Interviewer: Which surface of the target, a molybdopterin synthase sulfur carrier subunit from a Gammaproteobacteria bacterium, does this nanobody cover?

Target: MRIKVCYFARLREKLGISDEIIDLPDNCGNISSVRAVLQKRDEIWQQAFASDQSVLSALNHEMVTSDHQLEAGDELAFFPPVTGG

Starting nanobody: QVQLQESGGGLVQAGGSLRLSCAASGRTDSILLIGWFRQAPGKEREFVATVEWLSGFAVYADFVKGRFTLSRDNAKNMVYLQMNSLKPEDTAVYYCGADATDYDDGGEFGYGYWGQGTQVTVSS

This is the structural model for those sequences.
Amino acid sequence: MRIKVCYFARLREKLGISDEIIDLPDNCGNISSVRAVLQKRDEIWQQAFASDQSVLSALNHEMVTSDHQLEAGDELAFFPPVTGG
Amino acid sequence: QVQLQESGGGLVQAGGSLRLSCAASGRTDSILLIGWFRQAPGKEREFVATVEWLSGFAVYADFVKGRFTLSRDNAKNMVYLQMNSLKPEDTAVYYCGADATDYDDGGEFGYGYWGQGTQVTVSS
């Protein structure tokens, strides 16, 4: 399935890309799977999406707080990590 | 440093509309996100909507359900929140906040710059 992925704010600055289309395996269609794919790219991506980072997600312009299943044509946005305040 | 000033708040009847404005000044070239948050009496501040400054991509909290629209005017350094179909539960002080490249971590919701707030009161 094909998903549009967007990177916002200082995350975009760190990664050097604003958006892309990702083609996911049919059996790996949740937000956690996308994070895992992105984390495997290189050291910058691995650090940005490391398990100890609180990268926020929005699905189709709506902020989500839990893992979600994705559908073809979905737009998934990632925001920089937020420290617990 | 970034300064933010909200305006456009007021008293409105349920079902009515208001348009809030957030004017940004100072180091506005460093802004990454501008968002709206609200705080009702006795509650914690909650996220309403945010816009990515360069792209204009907006993200909304679930409770908005299409009633609010965020827009920006980069030439004027303004962000607008058009609030339609207002309900008494939307009564709160509304704040704009900004995330910027010169901000260190540790701000509320990750946003380091905040306005003074504007009161929105929705009567039944």

Designer: It covers a hydrophobic patch around the target's F8, A9 and F79, flanked by helix residues R10 and R12 and a loop carrying H61 and M63. The binder's L33, F57 and V59 rest on the patch, while its E52 and D99 pair with R12 and R10 respectively. All structures and binding changes here are computed, with none measured at the bench. Numbering runs sequentially along each chain, without an antibody scheme.

Interviewer: The first step changes the binder's L to V at position 33 and G to A at 110. Can I order that without worrying about losing binding?

Designer: Yes, predicted binding holds steady. The shorter valine in CDR1 keeps the target's A9 but loses F79, and the alanine in CDR3 only grazes T83. The starting design remains the incumbent, the best so far, on which the next step builds.

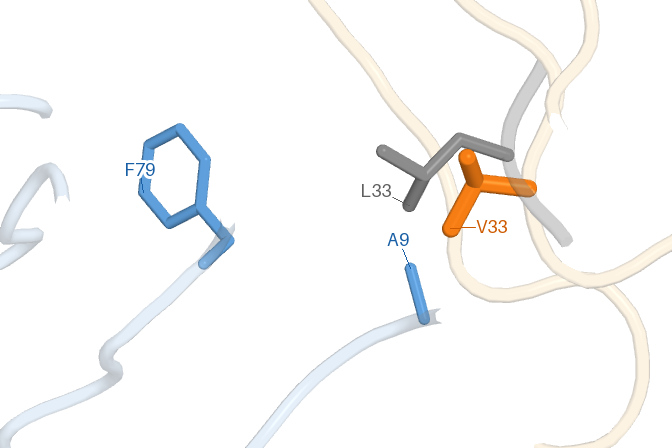
L to V at position 33 beside target A9 and F79, with the old side chain gray, the new one orange and the target's residues blue. In every panel, a dashed line is a polar contact in that particular model; a bond that most other predictions lack is treated as absent in the text.

Interviewer: True or false: F to Y at position 57 loosens binding.

Designer: False; predicted binding is roughly equal. This CDR2 ring still lies against the target's F8, H61 and A77, and now meets F79 and hydrogen-bonds to E75. That brings no evident benefit, so phenylalanine stays.

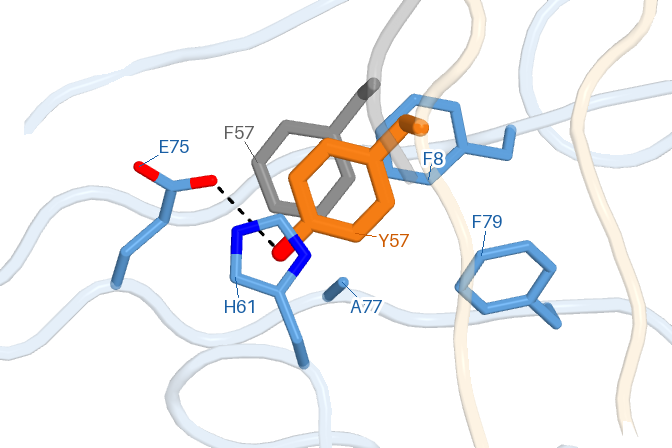
F to Y at position 57, with target F8, H61, E75, A77 and F79.

Interviewer: Would D to T at position 105 make a stronger or weaker candidate?

Designer: Neither; it is modelled as equivalent. Neither side chain at this CDR3 position holds a steady contact with the target, and the incumbent stands.

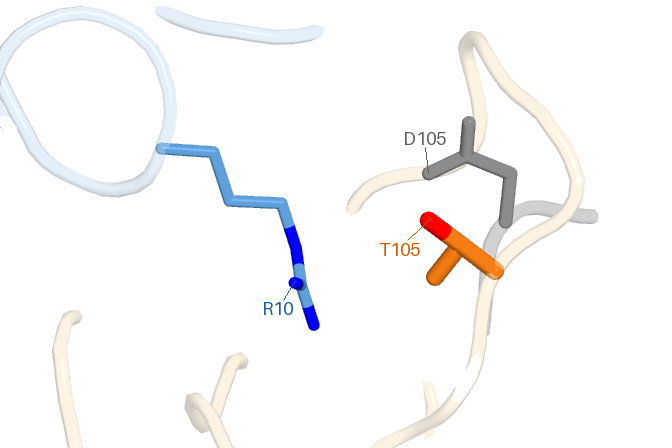
D to T at position 105 near target R10, with the old binder overlaid on the new pose.

Interviewer: Can I safely order E to D at position 52?

Designer: Yes, binding is expected to improve. In CDR2, aspartate keeps the packing against target F8 and the salt bridge to R12, and adds a hydrogen bond to the backbone of A9. Being one carbon shorter probably positions the carboxylate to serve both partners. This becomes the incumbent.

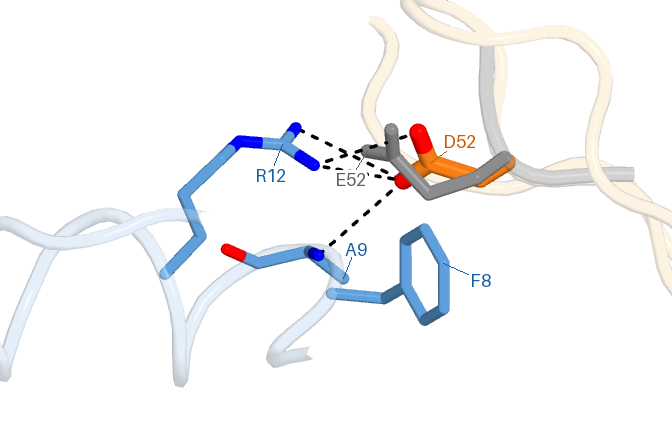
E to D at position 52, with target F8, A9 and R12.

Interviewer: True or false: Y to S at position 103 weakens binding.

Designer: False; the prediction is about level. Serine preserves this CDR3 residue's backbone hydrogen bond to target R10 and adds another bond to it, perhaps merely replacing one to water. It isn't kept.

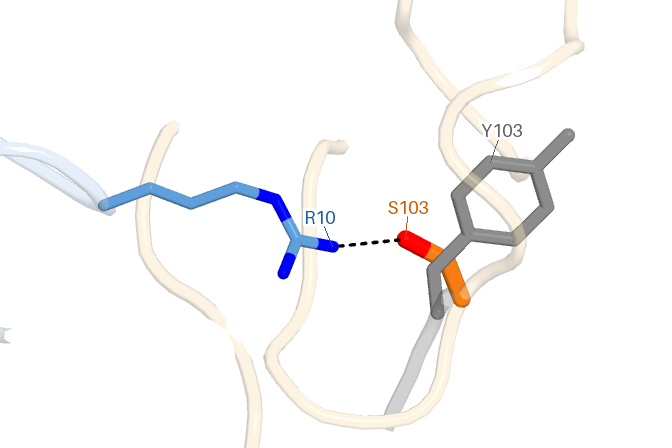
Y to S at position 103, with target R10.

Interviewer: Stronger or weaker with F to L at position 57?

Designer: Neither, by the prediction. Leucine retains target F8 but gives up H61, E75 and A77, while the binder's V59 picks up F8. The ring seems dispensable in this setting, though the incumbent is unchanged.

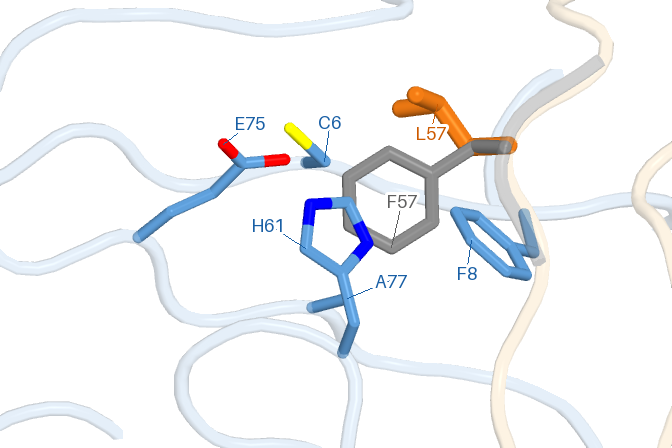
F to L at position 57, with target F8, H61, E75 and A77.

Interviewer: Can I order D to T at position 105 with F to Y at 109 and keep binding?

Designer: Yes, predicted binding improves, and both carry forward. The CDR3 phenylalanine only brushes target V82 and T83, whereas tyrosine settles among R10, L11, K14, Q53, V55, P80 and P81 and hydrogen-bonds to the backbone of A48. The threonine now rests against R10. Since it made no difference alone earlier, I suspect the tyrosine's hydroxyl anchors the loop, although the two may cooperate.

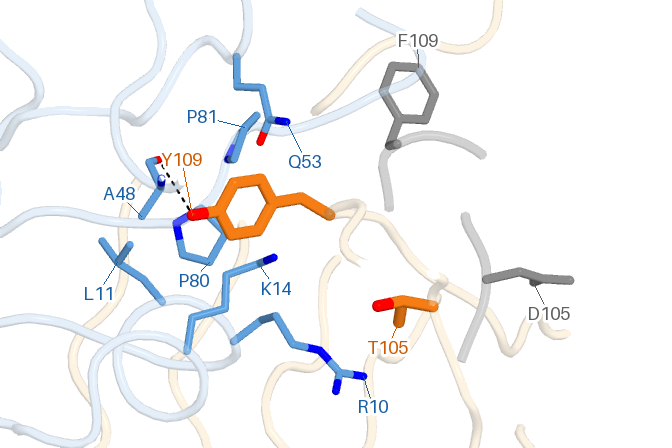
F to Y at position 109 and D to T at 105 near target R10, K14, A48 and P80, with the old binder overlaid on the new pose.

Interviewer: True or false: F to Q at position 57 with A to T at 100 binds less tightly than the incumbent.

Designer: True, far less tightly in the prediction. Glutamine holds only target F8, losing H61, A77 and F79, while position 100 in CDR3 keeps its backbone bond to R10. Leucine also shed contacts without penalty, so glutamine's polarity or the new threonine may be responsible.

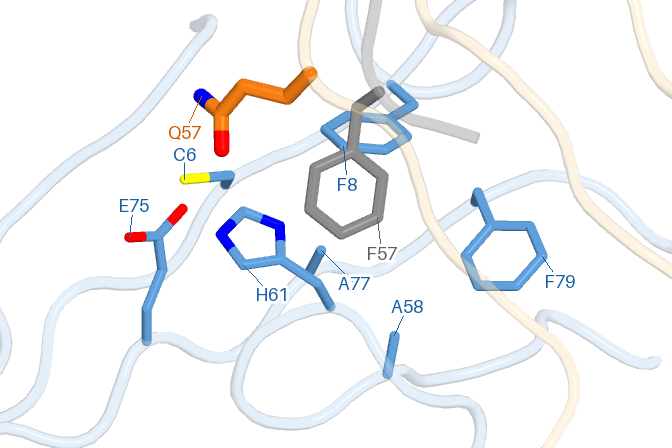
F to Q at position 57, with target F8, H61, A77 and F79.

Interviewer: Would T to Y at position 50 plus Y to L at 109 be stronger or weaker?

Designer: Much weaker, as modelled. Leucine reaches only target P80 and P81 and cannot hydrogen-bond to A48. The new CDR2 tyrosine adds F8 to its F79 contact, but the binder's L33 and F57 lose F79, possibly through crowding. Either substitution could hurt.

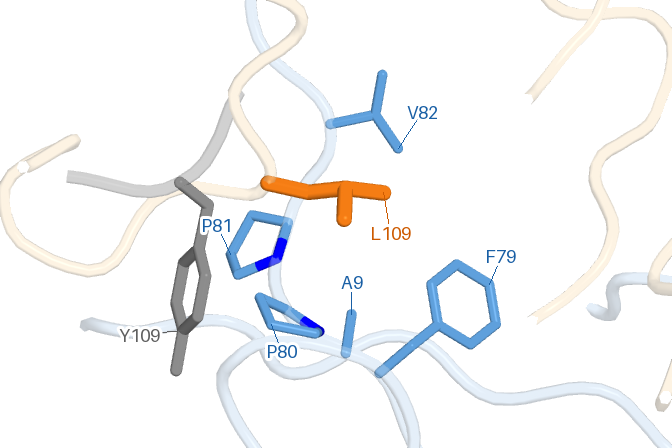
Y to L at position 109 near target P80 and P81, with the old binder overlaid on the new pose.

Interviewer: Is L to P at position 33 with Y to E at 109 safe to order?

Designer: No, binding is expected to drop. Proline keeps target A9 but loses F79 and P80. Glutamate merely skims P81 and T83, plausibly because a charge is ill suited to the tyrosine's partly hydrophobic niche.

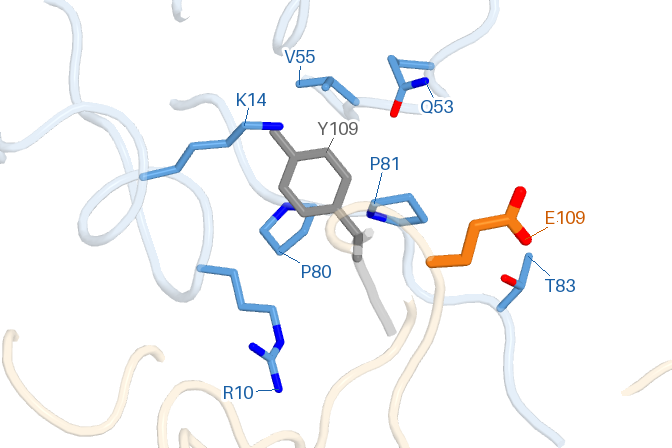
Y to E at position 109, with target R10, K14, P80, P81 and T83.

Interviewer: True or false: Y to I at both positions 103 and 109 loosens binding.

Designer: True, and the predicted loss is large. Position 103 hardly meets target R10 either way, but position 109 retreats to P80 and P81 and loses the A48 bond. Hydrophobicity alone appears insufficient there.

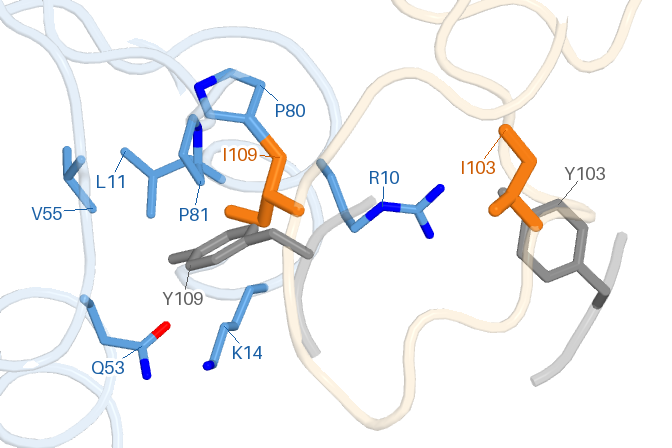
Y to I at positions 103 and 109, with target R10, K14, P80 and P81.

Interviewer: Stronger or weaker with D to W at position 52?

Designer: Far weaker, in the prediction. No reliable pose emerges, so the new contacts are unknown. Tryptophan cannot replace the salt bridge to target R12, and is probably too bulky beside F8, A9 and F79.

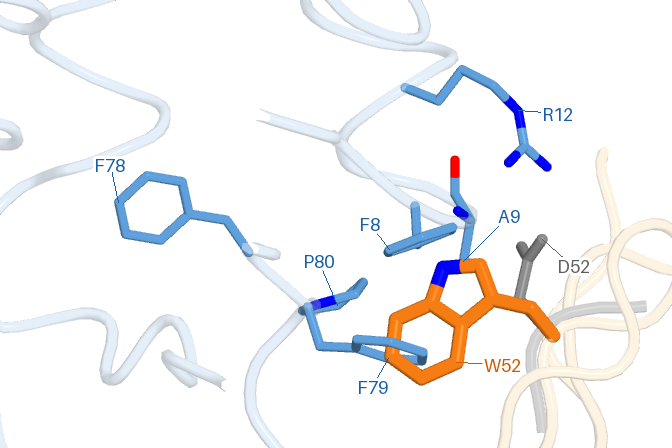
D to W at position 52, overlaid on the earlier pose, with target F8, A9, R12 and F79.

Interviewer: This step has L to R at position 54, S to T at 55, F to G at 57 and D to L at 99. Can I order it without worry?

Designer: No, predicted binding falls sharply. In CDR2, arginine pairs with target E13 but sits near the like-charged R12, threonine loses the packing on F8, and glycine leaves almost no contact. In CDR3, leucine forfeits the R10 salt bridge. The blame can't be apportioned.

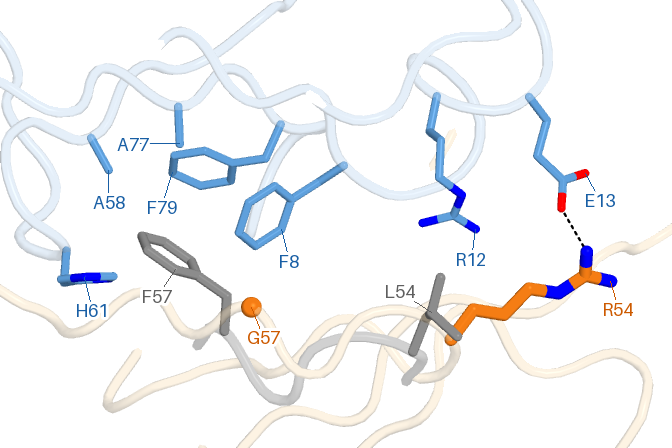
F to G at position 57 and L to R at 54, with target F8, R12, E13 and H61.

Interviewer: True or false: binding weakens with L to F at position 32, F to W at 57, D to V at 99 and T to D at 101.

Designer: True, it is computed to weaken. Position 32 in CDR1 keeps its partners, and tryptophan gains a hydrogen bond to target E75 while losing F79. Valine drops the R10 salt bridge, and the new CDR3 aspartate faces the negative E13, so poorer charge pairing is a plausible cause.

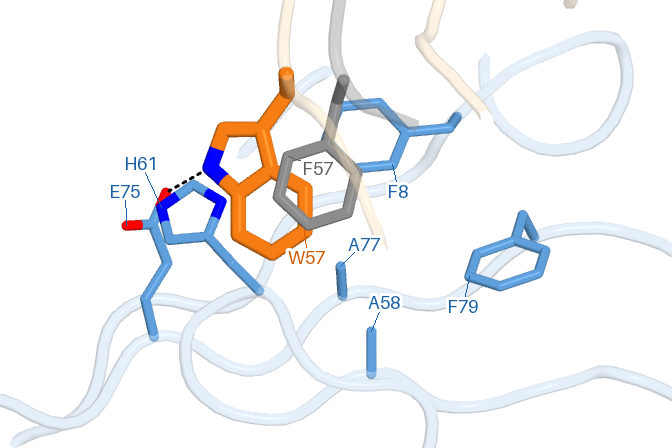
F to W at position 57, with target F8, H61, E75 and F79.

Interviewer: Stronger or weaker with L to P at position 54, F to Y at 57, A to P at 58 and E to Q at 108?

Designer: Stronger, as predicted, and all four join the incumbent. The binder's P58 packs against target H61 and makes a backbone hydrogen bond to it, where alanine scarcely touches. In CDR3, glutamine trades a faint contact with target K14 for a hydrogen bond to Q53. Tyrosine keeps the old ring's partners, and the binder's P54 eases off target R12. No single substitution can claim the gain.

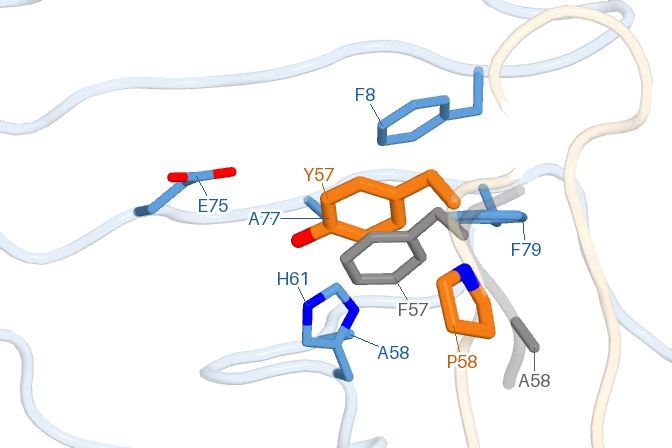
F to Y at position 57 and A to P at 58, with target F8, H61, A77 and F79.

Interviewer: Can I safely order D to N at position 99, Y to S at 103, T to Y at 105 and Y to I at 109?

Designer: No, a steep drop is expected. None of these four CDR3 residues now holds a steady contact. The salt bridge and packing they made with target R10 vanish, along with the bond to A48.

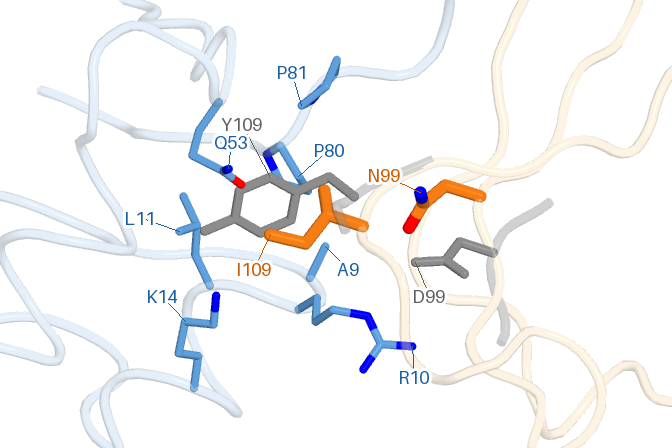
Y to I at position 109 and D to N at 99, with target R10, L11, K14 and P80.

Interviewer: True or false: T to N at position 50, D to E at 52, Y to R at 103 and Q to I at 108 together loosen binding.

Designer: True, by a wide predicted margin. The incumbent's contacts with target F79, A9, R12 and Q53 are at stake, but without a trustworthy pose, contacts can't explain the loss.

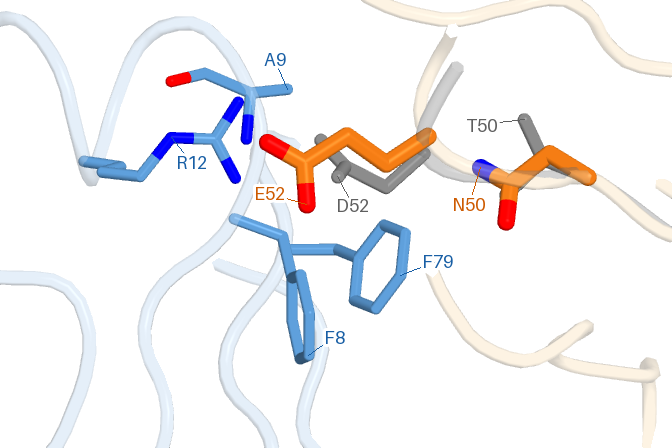
D to E at position 52 and T to N at 50, overlaid on the earlier pose, with target F8, A9, R12 and F79.

Interviewer: Would Y to Q at position 57 with Q to W at 108 be stronger or weaker?

Designer: Much weaker, as computed, and again the binder can't be placed with confidence. Removing the ring from target F8 and F79 may matter, as may replacing Q53's hydrogen-bond partner with something bulky.

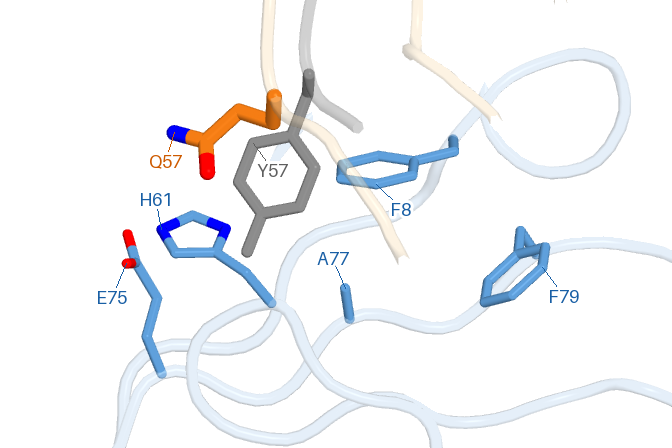
Y to Q at position 57, with target F8, H61, A77 and F79.

Interviewer: Can I order T to D at position 50 with Y to L at 109 without losing binding?

Designer: No, modelled binding drops heavily. Aspartate all but leaves target F79, an unlikely partner for a negative charge. Leucine keeps R10, P80 and P81 but loses L11, K14, Q53 and the A48 bond.

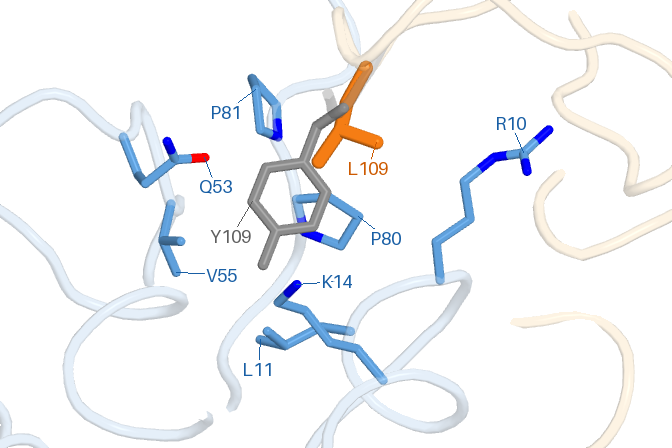
Y to L at position 109, with target R10, L11, K14, Q53, P80 and P81.

Interviewer: Which design comes out best overall?

Designer: The standing incumbent: QVQLQESGGGLVQAGGSLRLSCAASGRTDSILLIGWFRQAPGKEREFVATVDWPSGYPVYADFVKGRFTLSRDNAKNMVYLQMNSLKPEDTAVYYCGADATDYDTGGQYGYGYWGQGTQVTVSS

It carries D52, P54, Y57, P58, T105, Q108 and Y109. Its predicted binding is far better than the starting design's, with moderate confidence in the interface.

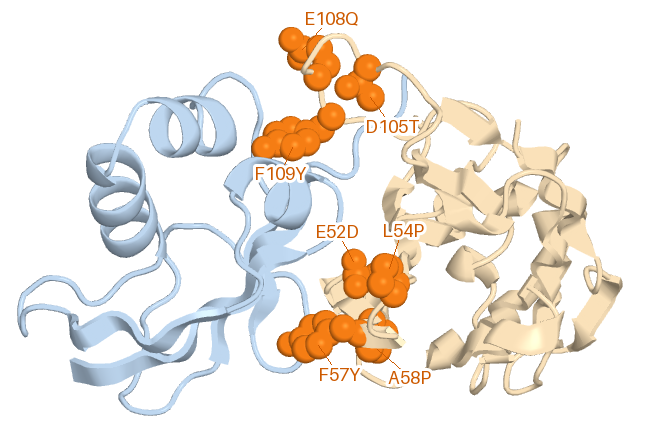
The final complex, target pale blue and binder pale orange, with side chains that differ from the start as orange spheres.

Interviewer: So what does this target want from a binder?

Designer: The predictions favor a short acid at binder position 52, reaching target R12 and the A9 backbone, and a tyrosine at 109, lying between the target's helix and P80 while bonding to A48. They also favor keeping aspartate at 99 opposite target R10, though the evidence for 99 and 109 comes from combined substitutions.

Over the target's F8 and F79, they favor phenylalanine or tyrosine at binder position 57, with leucine tolerated, and a compact threonine at 50. Proline at 58 and glutamine at 108 fit target H61 and Q53, as part of a group. The things to avoid, mostly inferred from combinations, are bulk at 52, bulk or charge at 50, glutamine or glycine at 57, an aliphatic or acidic residue at 109, and like charges beside the target's R12 or E13.